Reshaping a nanobody against an Enterobacter kobei cytochrome

The surface this nanobody covered on its target, a cytochrome from Enterobacter kobei, consisted of two helical stretches and the loops beside them. One helix displayed aromatic side chains, while the other mixed aliphatic and polar ones and ran into an acidic tail. All structures and outcomes here were predicted, with no affinity measurements behind them.

Target sequence: MNFEEMISALTPHREEVSIKGFKFYARPMTVQEFGEFFYAGKSEKDRNDLMILNCIQNEAGEKVFTDIEQISKLYTTVRSQLAHAVTKASILSDESPDETEKN

Starting nanobody: QVQLVESGGGLVQAGGSLRLSCAASGFTFSNSLMWWYRQAPGKEREWVAAIIIRRGATWYADSVKGRFTISRDNAKNTVYLQMNSLKPEDTAVYYCNVWYYAGDSGLEEYWGQGTQVTVSA

In silico complex, binder last:
Amino acid sequence: MNFEEMISALTPHREEVSIKGFKFYARPMTVQEFGEFFYAGKSEKDRNDLMILNCIQNEAGEKVFTDIEQISKLYTTVRSQLAHAVTKASILSDESPDETEKN
Amino acid sequence: QVQLVESGGGLVQAGGSLRLSCAASGFTFSNSLMWWYRQAPGKEREWVAAIIIRRGATWYADSVKGRFTISRDNAKNTVYLQMNSLKPEDTAVYYCNVWYYAGDSGLEEYWGQGTQVTVSA
Repeated sequence: MNFEEMISALTPHREEVSIKGFKFYARPMTVQEFGEFFYAGKSEKDRNDLMILNCIQNEAGEKVFTDIEQISKLYTTVRSQLAHAVTKASILSDESPDETEKN
Repeated sequence: QVQLVESGGGLVQAGGSLRLSCAASGFTFSNSLMWWYRQAPGKEREWVAAIIIRRGATWYADSVKGRFTISRDNAKNTVYLQMNSLKPEDTAVYYCNVWYYAGDSGLEEYWGQGTQVTVSA
């Protein structure tokens, strides 16, 4: 067993996406982020911007974008690809770092 | 073709209970994010509860925590909203909502037609 196999098994999965040769890593949204980003009345653009801002990381796990203005400079297709990686990591994974809220 | 069919609404006295059902078809149920919303007369539609179907993670609006429970039955492609300790302010049309994958094009949203819940004093 190598170190990378061990880390992958013991930490949350991130969705890797490559755009024009640049690699990005999408972490899953937390339960709080789902409630904040997916409420009625929020535009698709605003929701996507928040997902990108909070959840897109470099390989080391650091946020790539630090403000919305940086994201607004990207092509629309690039923003869509990054946002889709976040939702894919959040909805299709059997693993998540977020806690389940119970009543 | 995507379908969401809500049922289980009706008239109930305050303090009572109802269970709403949302039967889903036309998309991969396990790969979806599903919500219950509600809209009272003269008010904006608001989210109530949500579930990530694959892993069963749930969350609730503060106004319903401790009283409402969202759940799913993967064998029936159905999401439920168990509503206990109902109050007149819970009176609303309740909508099932889904974000689903239509192939490789990312998430798409679909709304059910809603079911009326009326809570009398």

Residues are numbered sequentially along each chain, not by an antibody scheme. Mutations always refer to the nanobody, and each mutant was compared with the parent sequence, meaning the best design up to that point.

1. Y101R replaced a CDR3 tyrosine that rested against the target's Leu92. The mutant came out far behind in the prediction, and no reliable binding pose emerged. Arginine may have been a poor fit between that hydrophobic leucine and the target's positively charged Lys88.

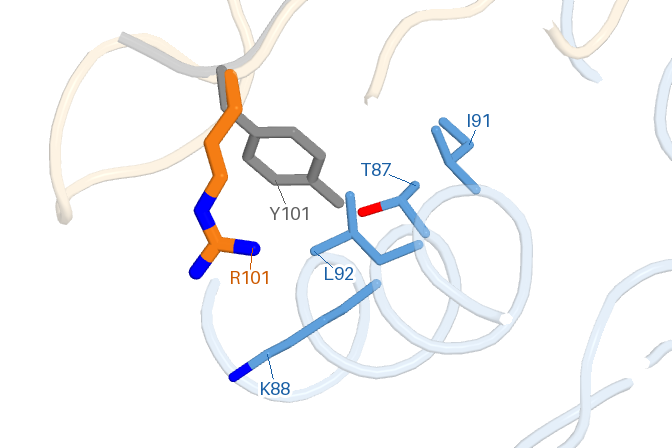
Y101R laid onto the parent's pose near Lys88 and Leu92, with the old side chain gray, the new one orange and target residues blue. These views use one predicted model apiece and draw its polar contacts as dashes; the description keeps to bonds found in a majority of the models.

2. S105K changed a CDR3 serine that had no lasting contact with the target. The prediction was essentially unchanged. The lysine found no steady partner either, so the parent was kept.

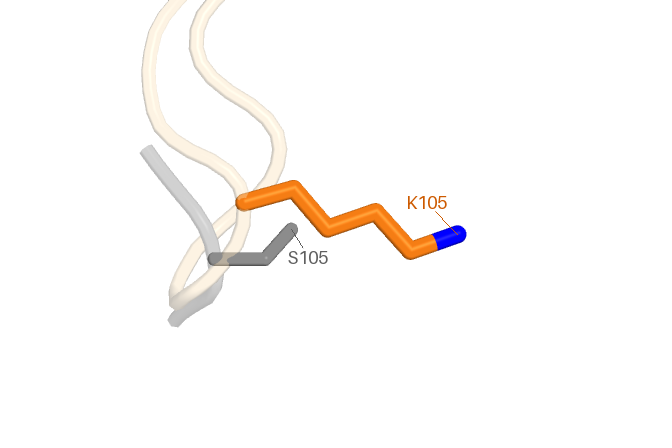
S105K, with no target residue close enough to draw.

3. N31T/R54E/S105E/G106D touched all three CDRs. Asn31 lay against the target's Leu92, while Arg54 hydrogen-bonded to that residue's backbone, packed along Leu92 to Asp94 and formed a salt bridge with Asp94. Ser105 was free, and Gly106 grazed the target's His84. The combination was expected to hurt badly and gave no dependable pose. Glutamate facing Asp94 was a plausible culprit, though it was not tested alone.

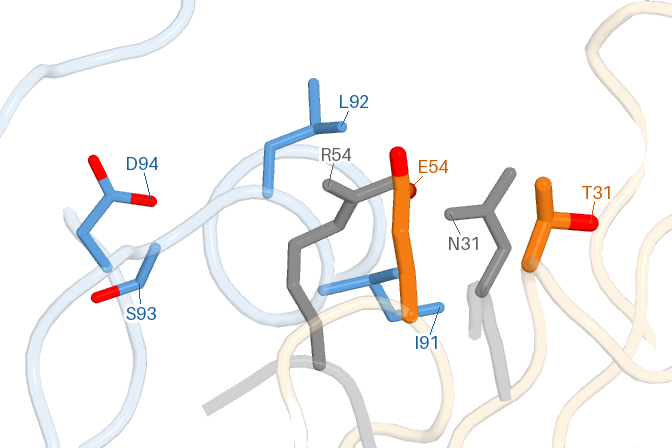
R54E and N31T beside target residues Ile91 to Asp94.

4. A57D altered a CDR2 alanine that only brushed the target's Thr100. This mutant came out ahead in the prediction and became the parent. Asp57 packed against the target's Val31 and hydrogen-bonded to Ser96. Those gains apparently outweighed the like charge of nearby target Asp98 and the loss of Arg54's hydrogen bond to Leu92.

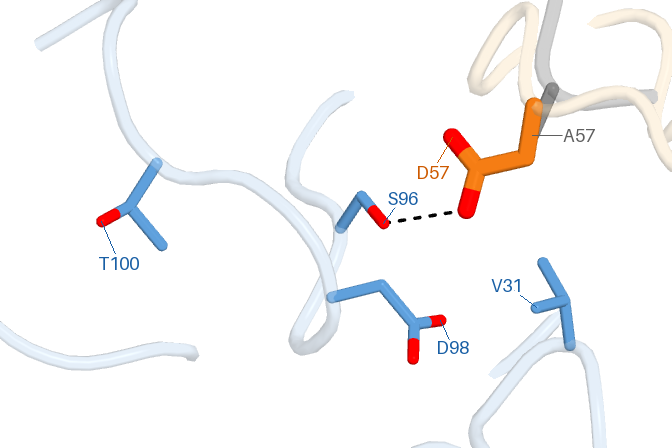
A57D among target residues Val31, Ser96, Asp98 and Thr100.

5. L33N/W35Y/W99N/D104E exchanged three residues that packed on the target's Phe38, with Leu33 also reaching Phe34 and Trp99 reaching Arg47. Asp104 barely met the target's His84. The mutant fell far behind in the prediction, without a credible pose. Stripping so much hydrophobic surface at once probably left the target's phenylalanines poorly covered.

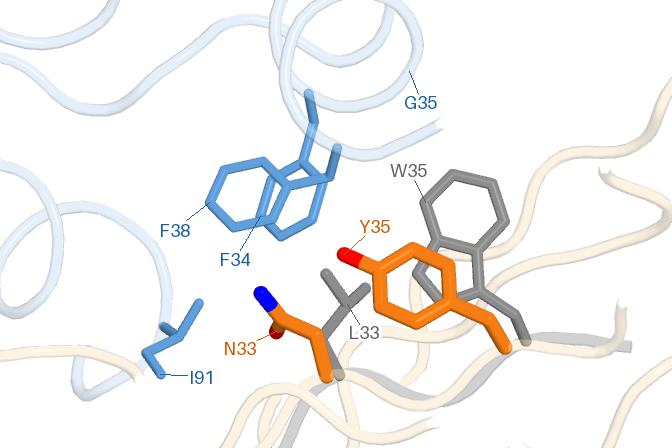
L33N and W35Y near the target's Phe34, Phe38 and Ile91.

6. W35D/Y101L removed two aromatics. Trp35 in CDR1 lay on the target's Phe38; Tyr101 now packed on His84 and Leu92 and hydrogen-bonded to Thr87 and the Lys88 backbone. The pair was expected to help and was carried forward. The nanobody shifted, with Asp35 hydrogen-bonding to the target's Tyr39 and Leu101 resting on Lys88 and Leu92. Leu33 and Trp99 left Phe38, but Leu33 gained Ile91, Ala50 met Tyr39, and Arg54 recovered its bond to Leu92. Smaller side chains may have allowed a better seating.

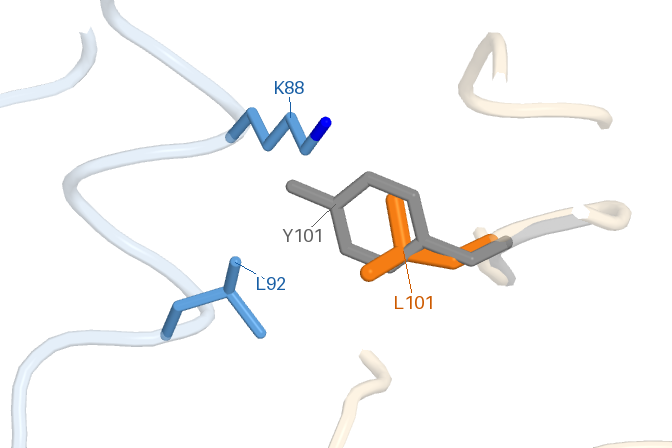
Y101L beside the target's Lys88 and Leu92, with the old binder laid onto the new pose.

7. G106N added a side chain where CDR3 skimmed the target's His84. It made no real difference to the prediction and was not kept. Asn106 formed no steady contact, which suggested a tolerant position.

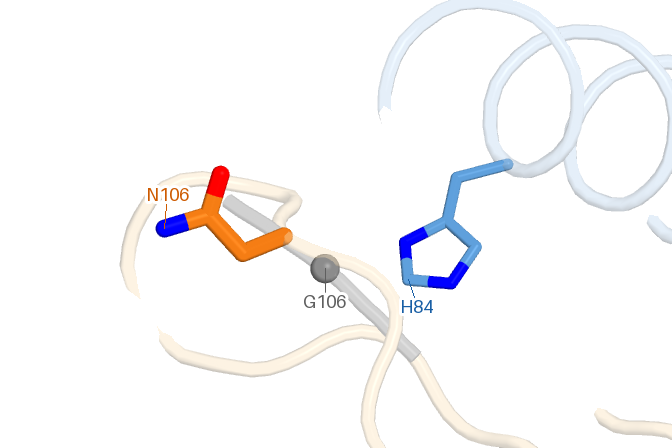
G106N near the target's His84.

8. In R54K/W99S/S105K/G106N, the main contact at stake was Arg54's hold on the target's Leu92 and Asp94. Trp99 no longer had a steady partner, and Ser105 and Gly106 only grazed His84. The mutant came out ahead in the prediction, making it the new parent. Lys54 kept the hydrogen bond to Leu92 and packed along Leu92 to Asp94, without the salt bridge. Lys105's backbone bonded to the target's Lys88, Leu107 packed on that same residue, and Arg55 traded a backbone partner, Ser90, for Met29. Ser99 and Asn106 made only glancing contact. S105K and G106N had each been neutral alone, and no single mutation could be credited.

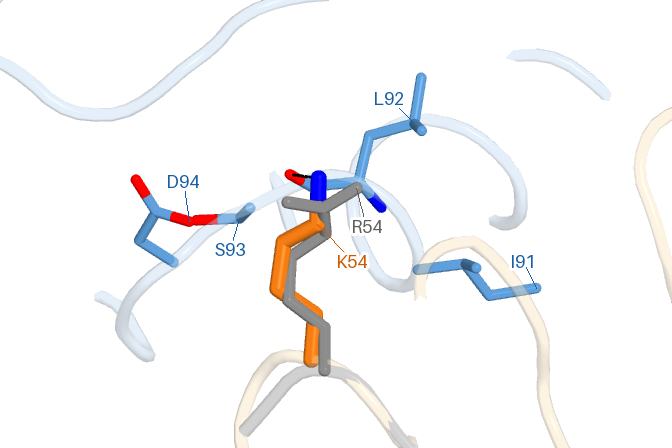
R54K alongside target residues Ile91 to Asp94.

9. S32T/I52V/R55S/L107N changed Ser32, which brushed the target's Ile91, and Ile52, which sat on Phe34. Arg55 bonded to the Met29 backbone and lay along Ser93, Glu95 and Ser96, while Leu107 covered His84, Thr87, Lys88 and Ile91. Together the mutations were expected to hurt greatly. The pose moved, and although Val52 still reached Phe34, Ser55 lost steady contact and Asn107 barely reached His84. Shortening Arg55 and making Leu107 polar probably loosened both sides of the interface.

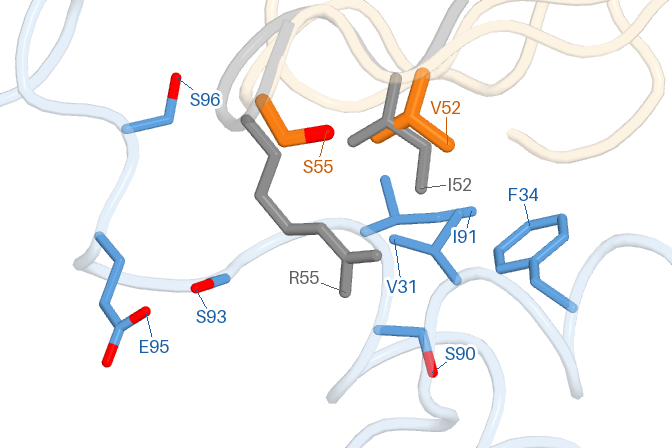
R55S and I52V with target residues including Phe34, Ile91, Ser93 and Glu95.

10. T58D put a charge on a CDR2 position with no steady target contact. The mutant came out level in the prediction, and the parent stayed. Asp58 also remained free. Lys54 lost its bond to the target's Leu92 and Arg55 switched from Met29 to Ser90, so those particular hydrogen bonds seemed dispensable.

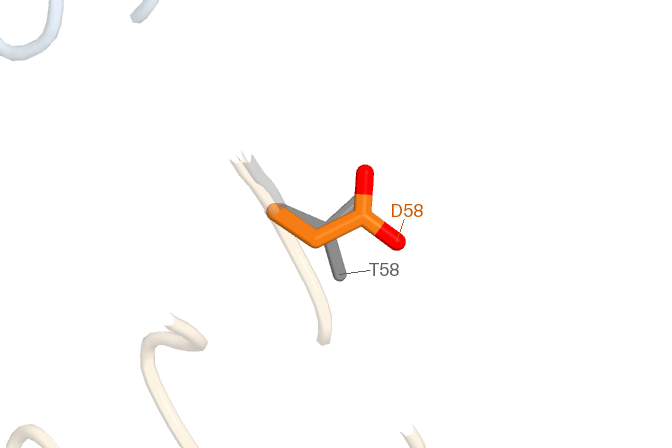
T58D, with no target residue within drawing range.

11. L33I/I52T/R55E/S99K replaced Leu33 and Ile52, both on the target's Phe34, along with Arg55 beside the acidic tail and Ser99, which skimmed Ile91. The prediction put it far behind. In a shifted pose, Ile33 and Thr52 still touched Phe34 and Lys99 reached Phe38, but Glu55 had no stable partner and Asp57 left the target's Val31. Repulsion between Glu55 and the tail may have contributed.

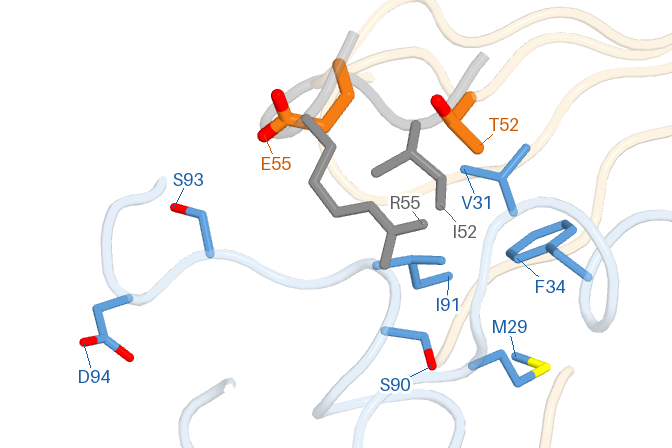
R55E and I52T near the target's Met29, Phe34, Ile91 and Asp94.

12. R55Y changed only the arginine that stretched between the target's Met29 backbone and its tail. The swap was expected to hurt severely. Tyr55 packed on target residues Ile91 to Ser93 and hydrogen-bonded to the Leu92 and Ser93 backbones, but Lys54 lost Leu92 and Leu33 lost Ile91. The ring seemed to displace its neighbors, while offering no positive charge to an acidic region.

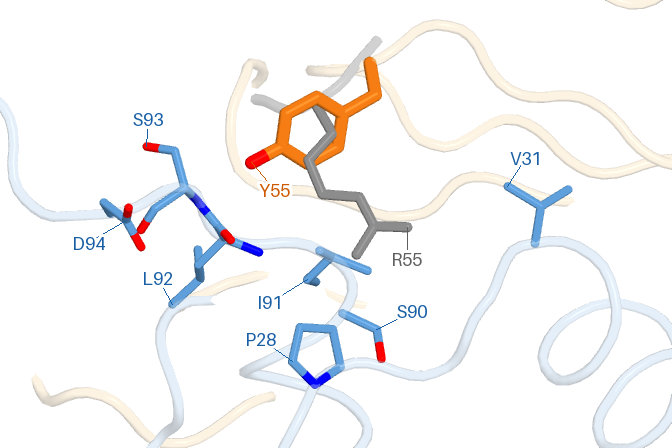
R55Y beside target residues including Ile91, Leu92 and Ser93.

13. D104S altered a CDR3 aspartate whose backbone hydrogen-bonded to the target's Lys88. The predicted outcome hardly moved, and the parent was retained. Ser104 had no steady contact, suggesting that the bond had contributed little.

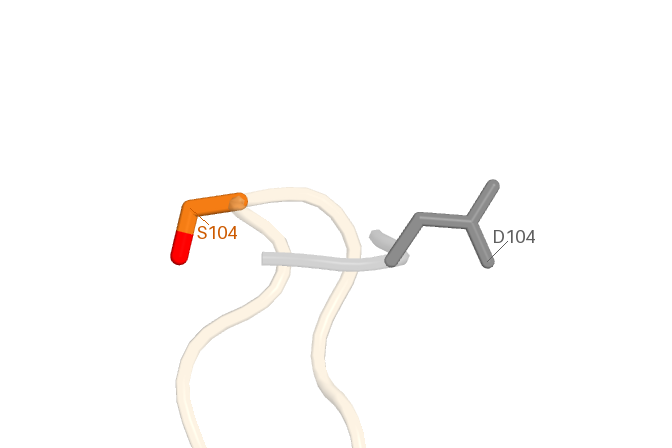
D104S, with the old binder laid onto the new pose and no target residue close enough to draw.

14. L33F/D57F/K105R/L107F enlarged four residues: Leu33 on the target's Phe34 and Ile91, Asp57 on Val31, Lys105 bonded to Lys88, and Leu107 along the His84 helix. The mutant came out well behind in the prediction. The phenylalanines kept most of the old packing and Arg105's backbone bonded to His84, but Lys54 lost its bond to Leu92, and Arg55 lost Met29 and Glu95. Extra bulk may have spoiled the fit, though the contacts did not clearly explain so large a drop.

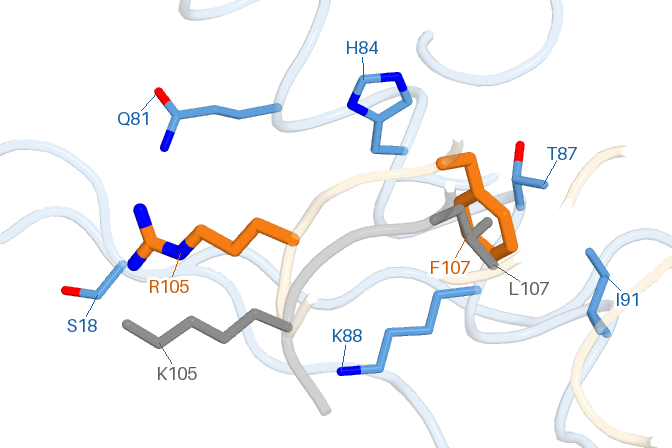
L107F and K105R by the target's His84, Thr87, Lys88 and Ile91.

15. T58D/D104S combined mutations at the uncontacted Thr58 and at Asp104, whose backbone bonded to the target's Lys88. Like each alone, the pair was expected neither to help nor to hurt, and it was not adopted. Asp58 stayed free and Ser104 merely brushed Lys88, consistent with both being peripheral.

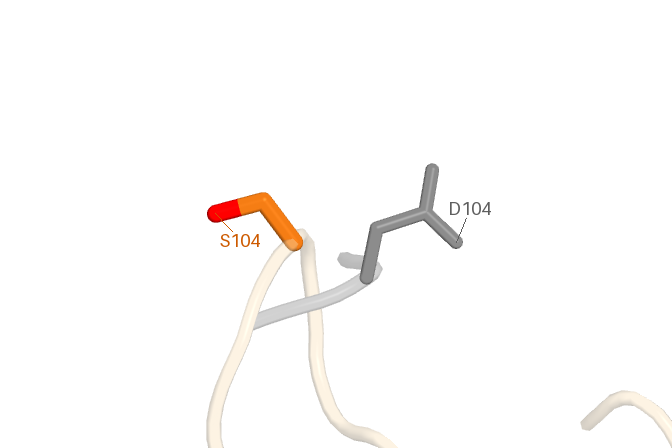
D104S, with no target residue near enough to show.

16. S32P/R55L replaced Ser32, at the edge of the target's Ile91, and Arg55, which lay along the tail. The mutant landed far behind in the prediction and had no trustworthy pose. Leucine lacked arginine's reach and charge, and proline may also have distorted CDR1.

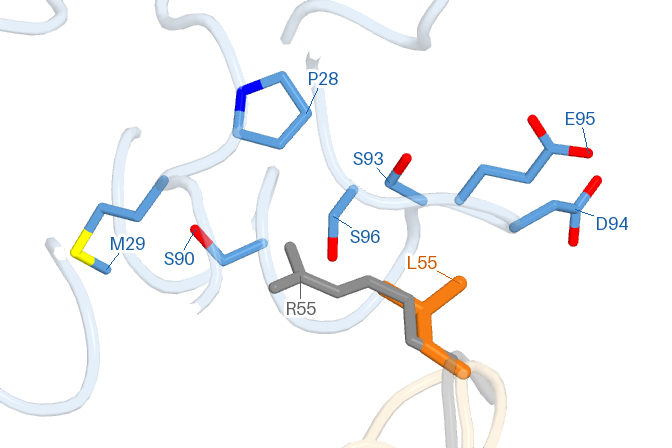
R55L laid onto the parent's pose near the target's Met29, Ser93, Glu95 and Ser96.

17. L33R/L107S substituted the two leucines that shared the target's Ile91, with Leu33 also on Phe34 and Leu107 on His84, Thr87 and Lys88. This was expected to hurt a great deal. Arg33 packed on Phe34 and Phe38 and hydrogen-bonded to Tyr39, while Ser107 barely reached His84. Leu101 moved onto Ile91, but that apparently could not replace the hydrophobic cover both leucines had supplied.

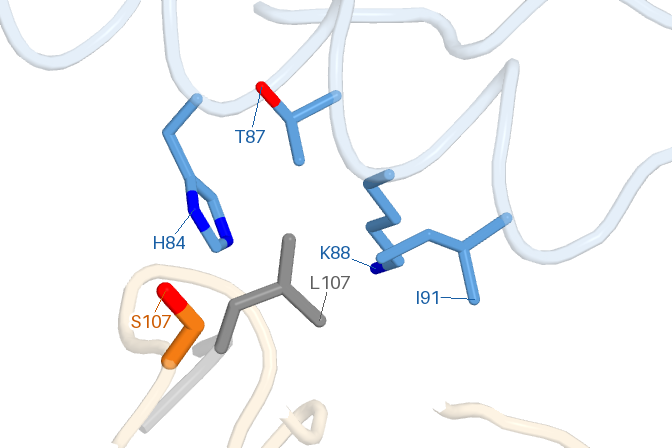
L107S facing the target's His84, Thr87, Lys88 and Ile91.

18. D57S/L101D changed Asp57, on the target's Val31, and Leu101, on Lys88 and Leu92. It came out behind in the prediction. Asp101 kept both contacts and added a salt bridge to Lys88, but Ser57 only grazed Val31, Lys105 lost its bond to Lys88, and Leu107 left His84. The likely exposed salt bridge seemed too little to pay for the lost packing.

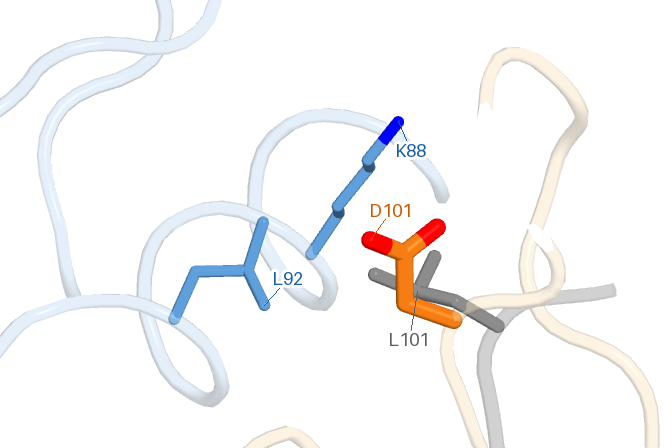
L101D with the target's Lys88 and Leu92.

19. D35W restored the original tryptophan in place of the aspartate that hydrogen-bonded to the target's Tyr39. The reversion was expected to hurt heavily. Trp35 packed on the target's Phe34 and Phe38, but Ala50 and Trp59 both lost Tyr39, and Trp59 also left the target's Gly35. This single change supported a real role for Asp35, probably in letting the nanobody settle around Tyr39.

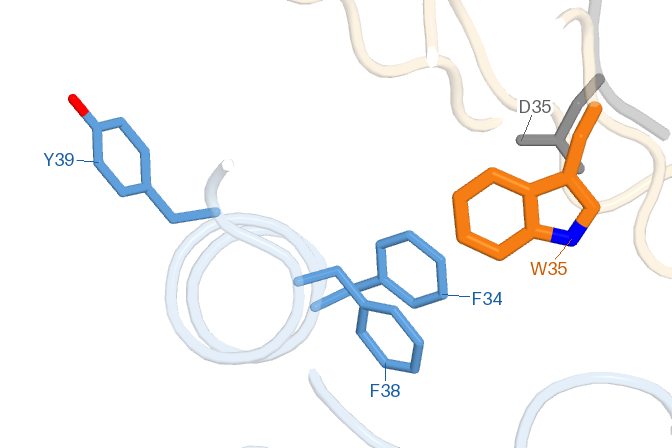
D35W beside the target's Phe34, Phe38 and Tyr39.

The best design was mutant 8, carrying W35D/R54K/A57D/W99S/Y101L/S105K/G106N. It came out far ahead of the start in the prediction, with a confidently modelled interface.

Final nanobody: QVQLVESGGGLVQAGGSLRLSCAASGFTFSNSLMDWYRQAPGKEREWVAAIIIKRGDTWYADSVKGRFTISRDNAKNTVYLQMNSLKPEDTAVYYCNVSYLAGDKNLEEYWGQGTQVTVSA

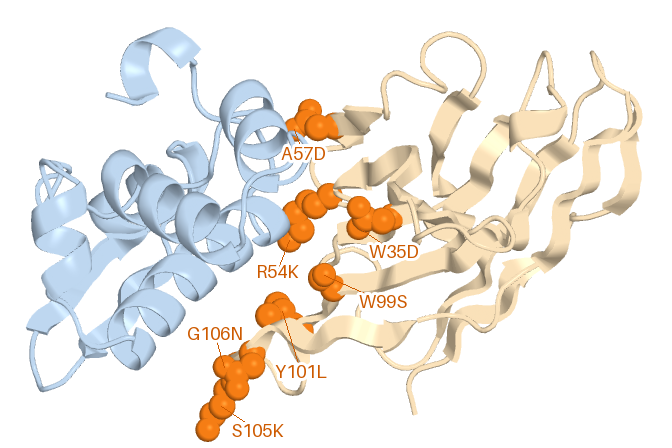
The final complex, with the target pale blue, the nanobody pale orange and side chains that differ from the start as orange spheres.

On this target, the predictions favored medium-sized hydrophobic side chains over the helices: the nanobody's Leu33 and Ile52 on Phe34, Leu33 and Leu107 on Ile91, and Leu101 on Lys88 and Leu92. Most evidence for these came from combined mutations. They also favored a small hydrogen-bonding aspartate at nanobody position 35, facing the target's Tyr39, with Trp47, Ala50 and Trp59 packed around that tyrosine. Near the acidic tail, the preferred residues were long and basic, lysine or arginine at 54 and arginine at 55, accompanied by Asp57 against the target's Val31. Nanobody positions 58, 104, 105 and 106 tolerated the single changes tried.

The clearest things to avoid, going by the predictions, were tryptophan at 35 in the final pose, tyrosine at 55 and arginine at 101. Every mutant that replaced Arg55, Leu33 or Leu107 also came out far behind, and extra contacts with the target's Phe38 never made up for what was lost elsewhere.